Mutational analysis of a minibinder against an Orientia BolA homolog

The starting design was a helical minibinder of 64 residues, modelled with its first two helices against the BolA protein homolog from Orientia.

Target sequence: MTSIQEIQDKLSVISPEVMKINDVSPLHKGHIEYLGPKQVSHIHILIISNKFNGMTKVTRHRLINSLLKTEFQNGLHAVSIQALTPSEYTIESGS

Starting design: PPPSARYIYPSIRTMIEIIKNGGPEDAREAAEYLKELLAEYPDSPDPDIYREAREVLKRAEEEQ

Structure prediction before any mutation:
């Protein structure tokens, strides 16, 4: 039902500078079933966008949850969500 | 599958973190969204995350 491409398409309205969707379904369940058709059930989301400027982290989560509501209701589980501006990402990516 | 809080657990965790560690305006906003999430998804297969969420909400109200 839900593919990484569909998730990327839905989130593209945010105009991300970086979008990384990691499929962690096999690690979460201990199976390798995700090697078949690209149906995902558990994901890590990293999305970096200048559109997040002026938005609180709360508003960013509201937006992501609304954009993916159908996918989440159909069995997609987000394991983690990072929604950052490029400036915030530079700070967090420092060593 | 129940419309459980499971798919929003990352958002619940983030709201808890903001309430604990964020500035007062951010903490207030996060508490409001966390209340909305718990009301919309009252059934949780993981009661520990819901207990923590309610605990931080109570503390935020007491510190107001």
């Amino acid at each position: 039902m839900t593919s990484i491409q569909e998730i990327q398409d839905k989130l593209s309205v945010i105009s991300p500078e970086v979008m990384k969707i990691n499929d962690v379904s096999p690690l979460h369940k201990g199976h390798i079933e995700y090697l078949g058709p690209k149906q995902v059930s558990h994901i890590h989301i990293l999305i970096i966008s200048n559109k997040f400027n002026g938005m609180t982290k709360v508003t960013r989560h509201r937006l992501i949850n609304s954009l993916l509501k159908t996918e989440f209701q159909n069995g997609l589980h987000a394991v983690s969500i990072q929604a950052l501006t490029p400036s915030e990402y530079t700070i967090e990516s420092g060593s | 599958p129940p419309p459980s809080a499971r798919y929003i657990y990352p958002s619940i965790r983030t709201m808890i973190e903001i309430i604990k560690n964020g500035g007062p305006e951010d903490a207030r906003e996060a508490a409001e969204y966390l209340k909305e999430l718990l009301a919309e998804y009252p059934d949780s297969p993981d009661p520990d995350i819901y207990r923590e969420a309610r605990e931080v909400l109570k503390r935020a109200e007491e510190e107001q």

On binder helix 1, R6 and Y7 rested on target H77 and F72, respectively, P10 lay along a target strand, and S11, T14 and M15 gathered around target H61. From helix 2, E29 and Y33 met target V58 and its neighbours, while E36 and E40 formed salt bridges with target R62 and K69. All structures and binding effects described here were computed, not measured. Each round mutated the best design so far, termed the incumbent.

1. M15F/A30L enlarged binder M15, which lay against target V58 and H61, and binder A30, which grazed V58. In this variant, predicted recognition of the target was far poorer, and the starting design was kept. No reliable binding mode emerged, so crowding near target V58 was only a possible explanation.

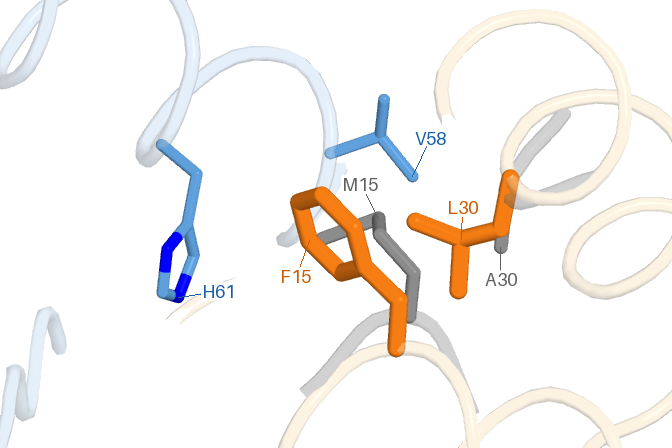
M15F/A30L overlaid on the earlier pose, with old side chains in gray, new ones in orange, and target V58 and H61 in blue. Here and below, any dashes link polar atoms that lie close in one sampled model; only those that persist from model to model count as bonds in the text.

2. Y7D/T14S altered two helix 1 residues that rested on target F72 and H61, respectively. In the model, the variant seemed to bind more strongly, and it became the incumbent. The binder shifted, with D7 hydrogen-bonding to target Q73 and S14 to target H61 and N65. Binder P10 left target A78 and V79 for N65 and F72. The new polar contacts may have favored this placement, although neither mutation was tested alone.

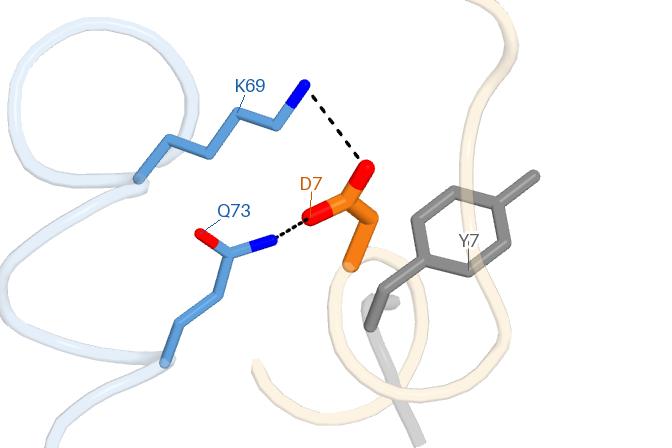
Y7D near target K69 and Q73, with the old binder overlaid on the new pose.

3. P10S/I49L replaced binder P10, which touched target F72 and bonded to target N65 through its backbone, and I49, a helix 3 residue without stable target contact. Following these mutations, the target was expected to be bound far worse, and the incumbent stood. S10 retained F72 but lost N65. Either that loss or altered packing within the binder could have been responsible.

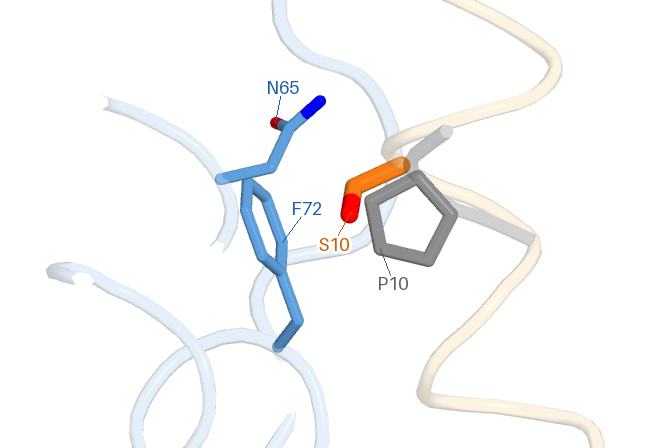
P10S beside target N65 and F72.

4. S14R/A30R placed arginines at binder S14, the hydrogen-bond partner of target H61 and N65, and at A30, on the fringe of target V58. Carrying both, the binder was severely impaired in predicted binding, and neither was kept. It could not be placed with confidence, perhaps because long cationic side chains fitted poorly beside a target helix bearing K57 and R62.

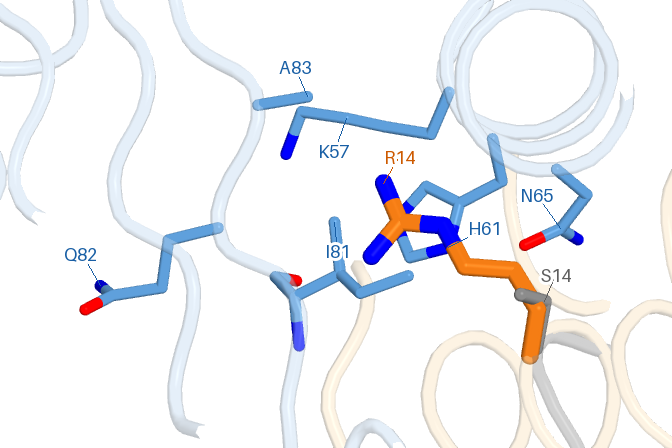
S14R overlaid on the earlier pose, near target K57, H61, N65 and I81.

5. D7E/E17I lengthened binder D7, which bonded to target Q73, and replaced E17, which lay on target S80 and I81 and bonded to the I81 backbone. The computed direction of binding was steeply downward, leaving the incumbent in place. No dependable pose was obtained. Isoleucine cannot make a side-chain hydrogen bond, which may have contributed.

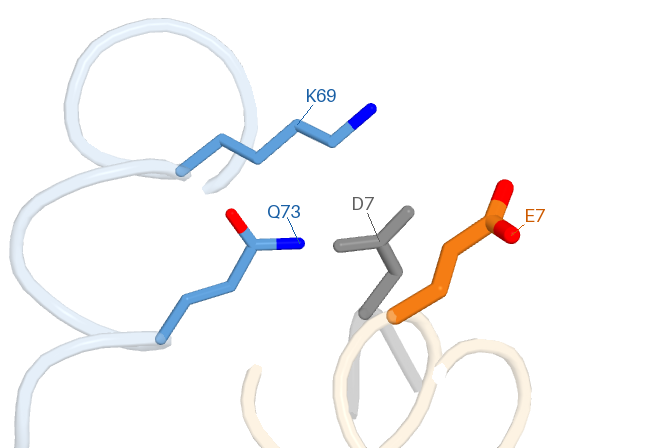
D7E overlaid on the earlier pose, near target K69 and Q73.

6. D7F/S11E exchanged binder D7, the partner of target Q73, for an aromatic residue and put a charge at S11, which skimmed target N65. The mutant was predicted to bind about as the incumbent did and was not adopted. F7 only brushed target Q73, as E11 did target R62 and N65, suggesting that neither was well seated.

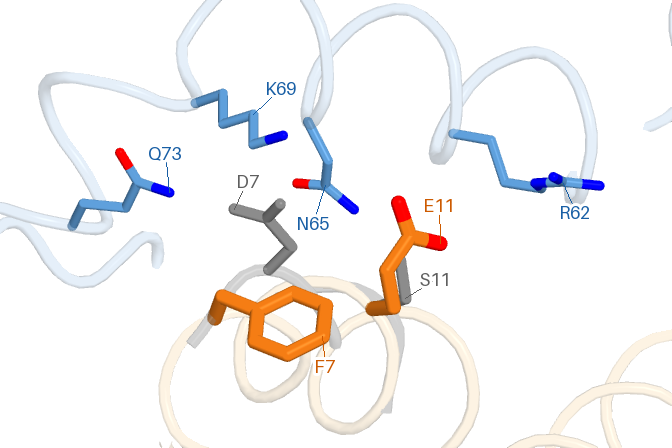
D7F/S11E with target R62, N65, K69 and Q73.

7. D7F/P10S/E17Y changed the binder residues that met target Q73, target N65 and F72, and target S80 and I81, respectively. Modelled recognition of the target was better in this variant, which became the incumbent. F7 nestled among target N65, S66, K69 and F72, S10 hydrogen-bonded to N65, and Y17 lightly touched target H61 and I81. Binder R6 also gained a bond to the F72 backbone, and binder S4 reached Q73. Burial of the phenyl ring plausibly helped, but D7F and P10S had each appeared earlier without a gain, so their value probably depended on the combination.

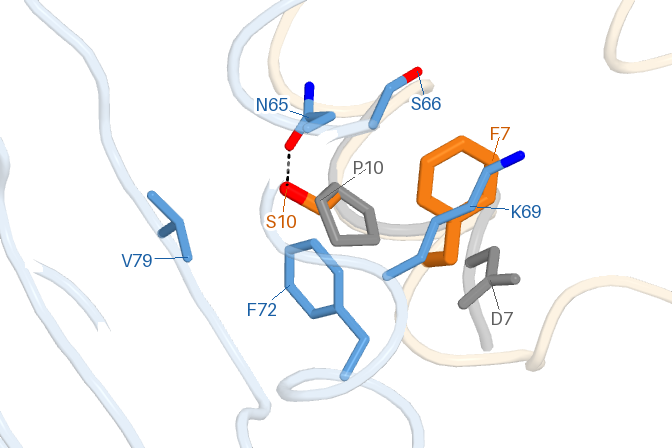
D7F/P10S near target N65, S66, K69 and F72, with the old binder overlaid on the new pose.

8. S11V/E29D/Y33W altered binder S11, marginally in contact with target N65; E29, which bonded to target T56 and lay on T56 and V58; and Y33, which leaned on target R62. The prediction suggested weaker binding, and the variant was dropped. V11 packed against N65, W33 reached both V58 and R62, and D29 kept the T56 hydrogen bond but no longer packed there. Added hydrophobic contact was apparently not enough to improve this face.

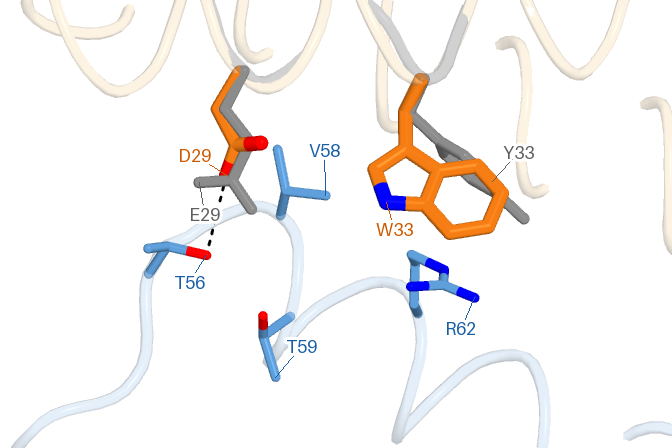
E29D/Y33W with target T56, V58, T59 and R62.

9. R6L/S11Y/E29M replaced binder R6, which bonded to the target F72 backbone and lay on F72 and G75, together with S11 near target N65 and E29 on target T56 and V58. After these mutations, the target was expected to be bound worse than by the incumbent, which remained. Y11 bonded to the target S66 backbone, but L6 merely rested on target Q73 and M29 on T56. Losing the hydrogen bonds of R6 and E29 may have outweighed any gain.

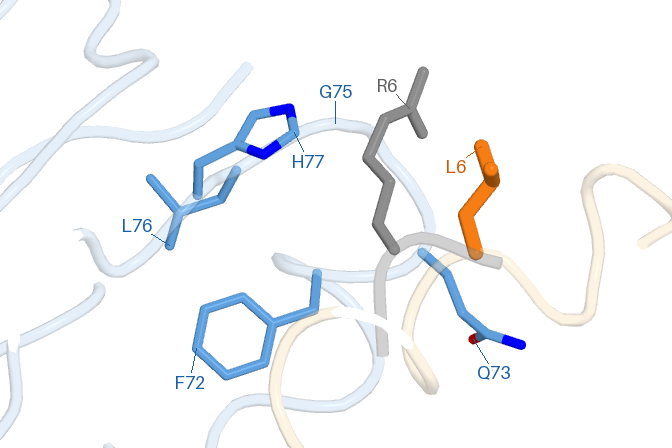
R6L beside target F72, Q73, G75 and H77.

10. S10G/S14M removed two binder serines, both hydrogen-bonded to target N65, with S14 also bonded to target H61. With this pair, the binder was greatly impaired in computed binding and was set aside. The pose moved, leaving G10 scarcely touching target H61 and V79, and M14 against H61 without a hydrogen bond. The small hydroxyl groups had probably helped to position helix 1.

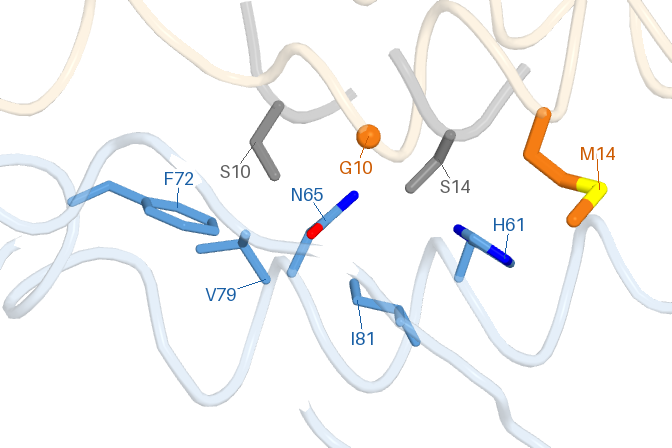
S10G/S14M with target H61, N65, F72 and V79.

11. S4F/Y50F changed binder S4, a loop residue lying against target Q73, and Y50, which had no persistent target contact from helix 3. Predicted binding moved sharply downward, so the incumbent was retained. Neither phenylalanine engaged the target steadily, and binder R6 lost touch with target G75. These modest contact changes did not readily explain so large a decline.

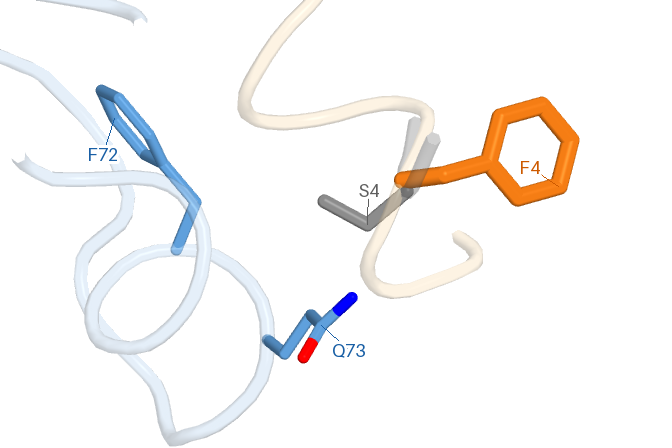
S4F near target F72 and Q73.

12. S4L/E29T replaced the same binder serine beside target Q73 and shortened E29, the hydrogen-bond partner of target T56. The mutant was expected to bind far less avidly and was discarded. L4 made no lasting contact, T29 touched only target V58, and binder R6 again left target G75. Threonine was perhaps too short to bond to T56, while a bulkier loop may have displaced R6.

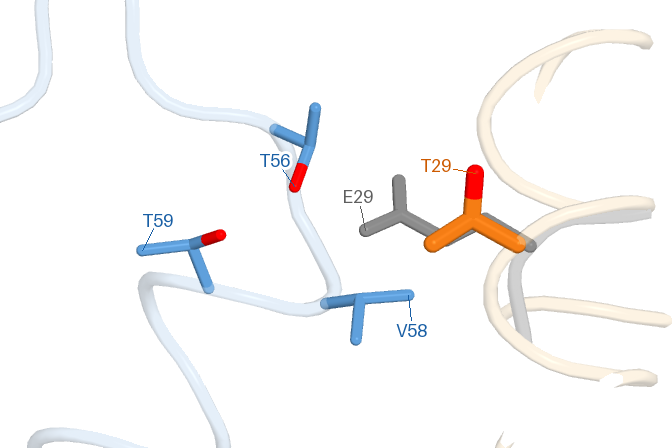
E29T with target T56, V58 and T59.

13. S4F/R6Y put aromatic rings at binder S4, next to target Q73, and R6, which engaged target F72 and G75. In this variant, computed recognition was much poorer, and the incumbent held. F4 only grazed Q73, while Y6 lay on target F72 and H77 without the backbone hydrogen bond. Ring packing may have been a poor substitute for that bond, although S4F could also have been responsible.

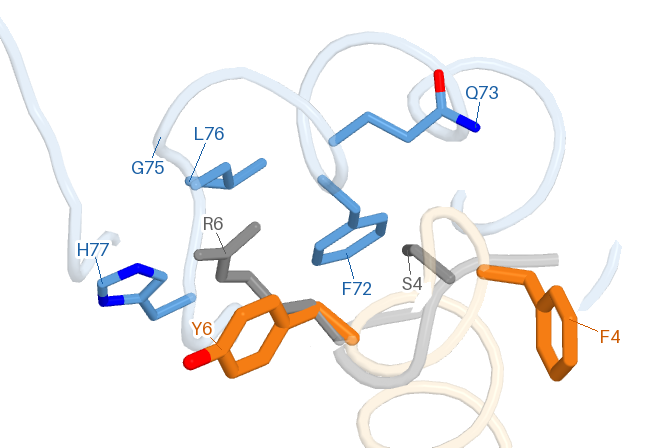
S4F/R6Y with target F72, Q73, G75 and H77.

14. R6V/S14Y replaced binder R6, bonded to the target F72 backbone, and S14, bonded to target H61 and N65. The variant appeared, by prediction, to bind far less strongly and was not pursued. In a shifted pose, V6 met target H77, Y14 met target K57 and H61, and binder S10 lost its bond to N65. Hydrogen bonds gained elsewhere seemingly did not compensate for the lost arrangement.

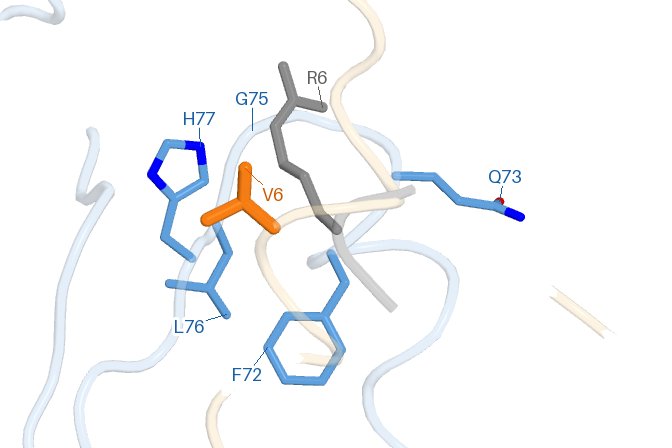
R6V near target F72, G75 and H77.

15. R6Q/S10Y/S14Q changed the binder residues that hydrogen-bonded to the target F72 backbone, to target N65, and to target H61 and N65, respectively. Following these mutations, the target was predicted to be bound much worse, and none was kept. Q6 bonded to target H77 instead, Y10 lay across target F72, A78 and V79, and Q14 kept the bond to N65 but not to H61. Binder F7 and I18 lost target K69 and K57, respectively, suggesting that the larger side chains hindered close seating of the helix.

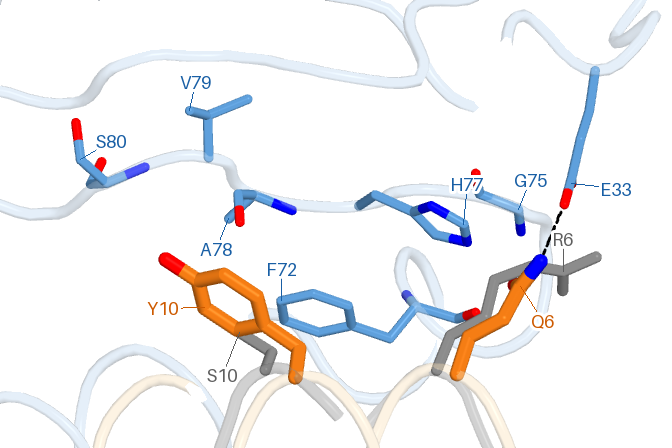
R6Q/S10Y with target F72, H77, A78 and V79.

16. P1S/S11E altered the binder's first residue, which had no stable target contact, and S11, at the edge of target N65. Carrying both, the binder was improved in predicted binding and became the incumbent. E11 hydrogen-bonded to N65, binder D26 to the target K57 backbone and binder Y33 to target R62, while binder S4 left target Q73. Because S1 remained unengaged, E11 was the likelier contributor. It was not tested alone, however, and had brought no gain alongside D7F in round 6.

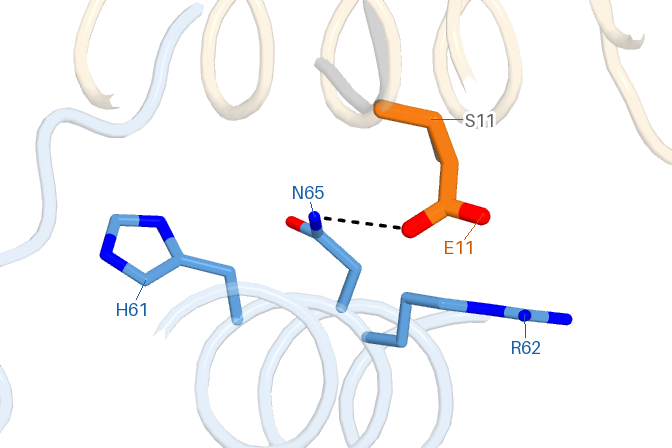
S11E beside target H61, R62 and N65.

17. E25A/E62A removed two binder glutamates, on helices 2 and 3, neither in sustained contact with the target. Computed binding showed essentially no movement, and the incumbent was kept. The alanines likewise made no steady contact, consistent with positions outside the interface. Binder Y33 lost its hydrogen bond to target R62, suggesting that this bond mattered little.

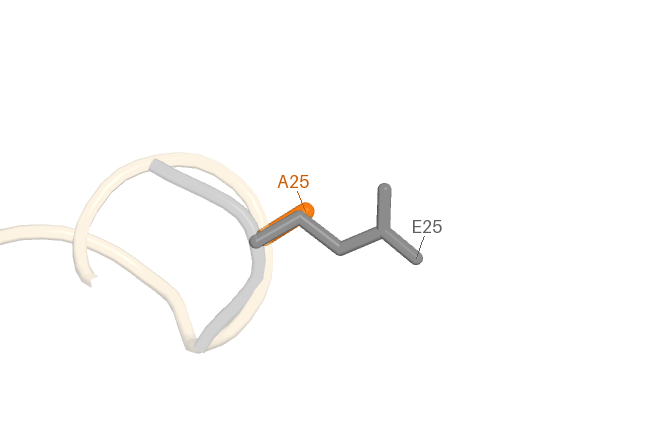
E25A, with no target residue near enough to be drawn.

18. F7E/Y17R/E29R replaced binder F7, seated on target N65, K69 and F72; Y17, by then resting on target H61; and E29, bonded to target T56. The mutant was expected to bind less avidly and was not retained. E7 formed a salt bridge with K69, and R17 bonded to target S80 and the I81 backbone, but the bonds from position 29 to T56 and from binder E11 to N65 disappeared. The new polar contacts probably did not repay those losses and the removal of the phenyl ring.

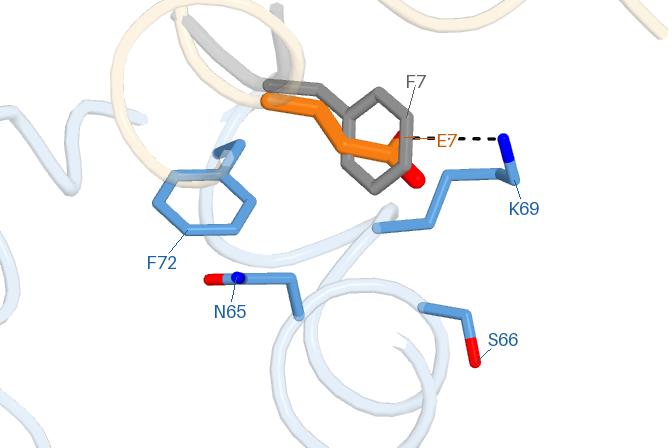
F7E with target N65, S66, K69 and F72.

The best design overall came from round 16 and carried P1S/Y7F/P10S/S11E/T14S/E17Y relative to the start. It was predicted to bind far better than the starting design, with a confidently modelled interface.

Final design: SPPSARFIYSEIRSMIYIIKNGGPEDAREAAEYLKELLAEYPDSPDPDIYREAREVLKRAEEEQ

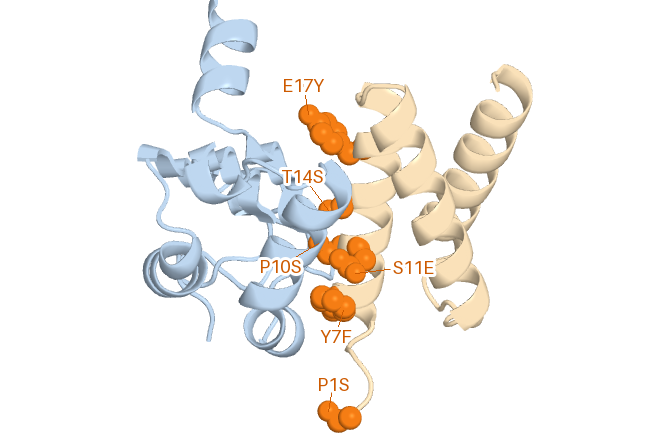
The final complex, with the target in pale blue, the binder in pale orange and side chains that differ from the start as orange spheres.

Taken together, the predictions favored a binder whose first helix met target H61 and N65 with hydrogen bonds, from small serines at positions 10 and 14 and a glutamate at 11. Beside these, they favored a phenylalanine at 7 against target K69 and F72, and an arginine at 6 to reach the F72 backbone. Binder M15, Y17 and I18 supplied nonpolar packing around target V58 and H61. On helix 2, the preferred design held target T56 with E29, the target K57 backbone with D26, and target R62 with the ring of Y33.

Because mutations were always combined, these preferences remained inferences. With that caveat, the predictions argued against large residues at binder positions 4, 14 and 30, glycine or tyrosine at 10, and replacement of R6 or E29, even where the variant gained contacts elsewhere.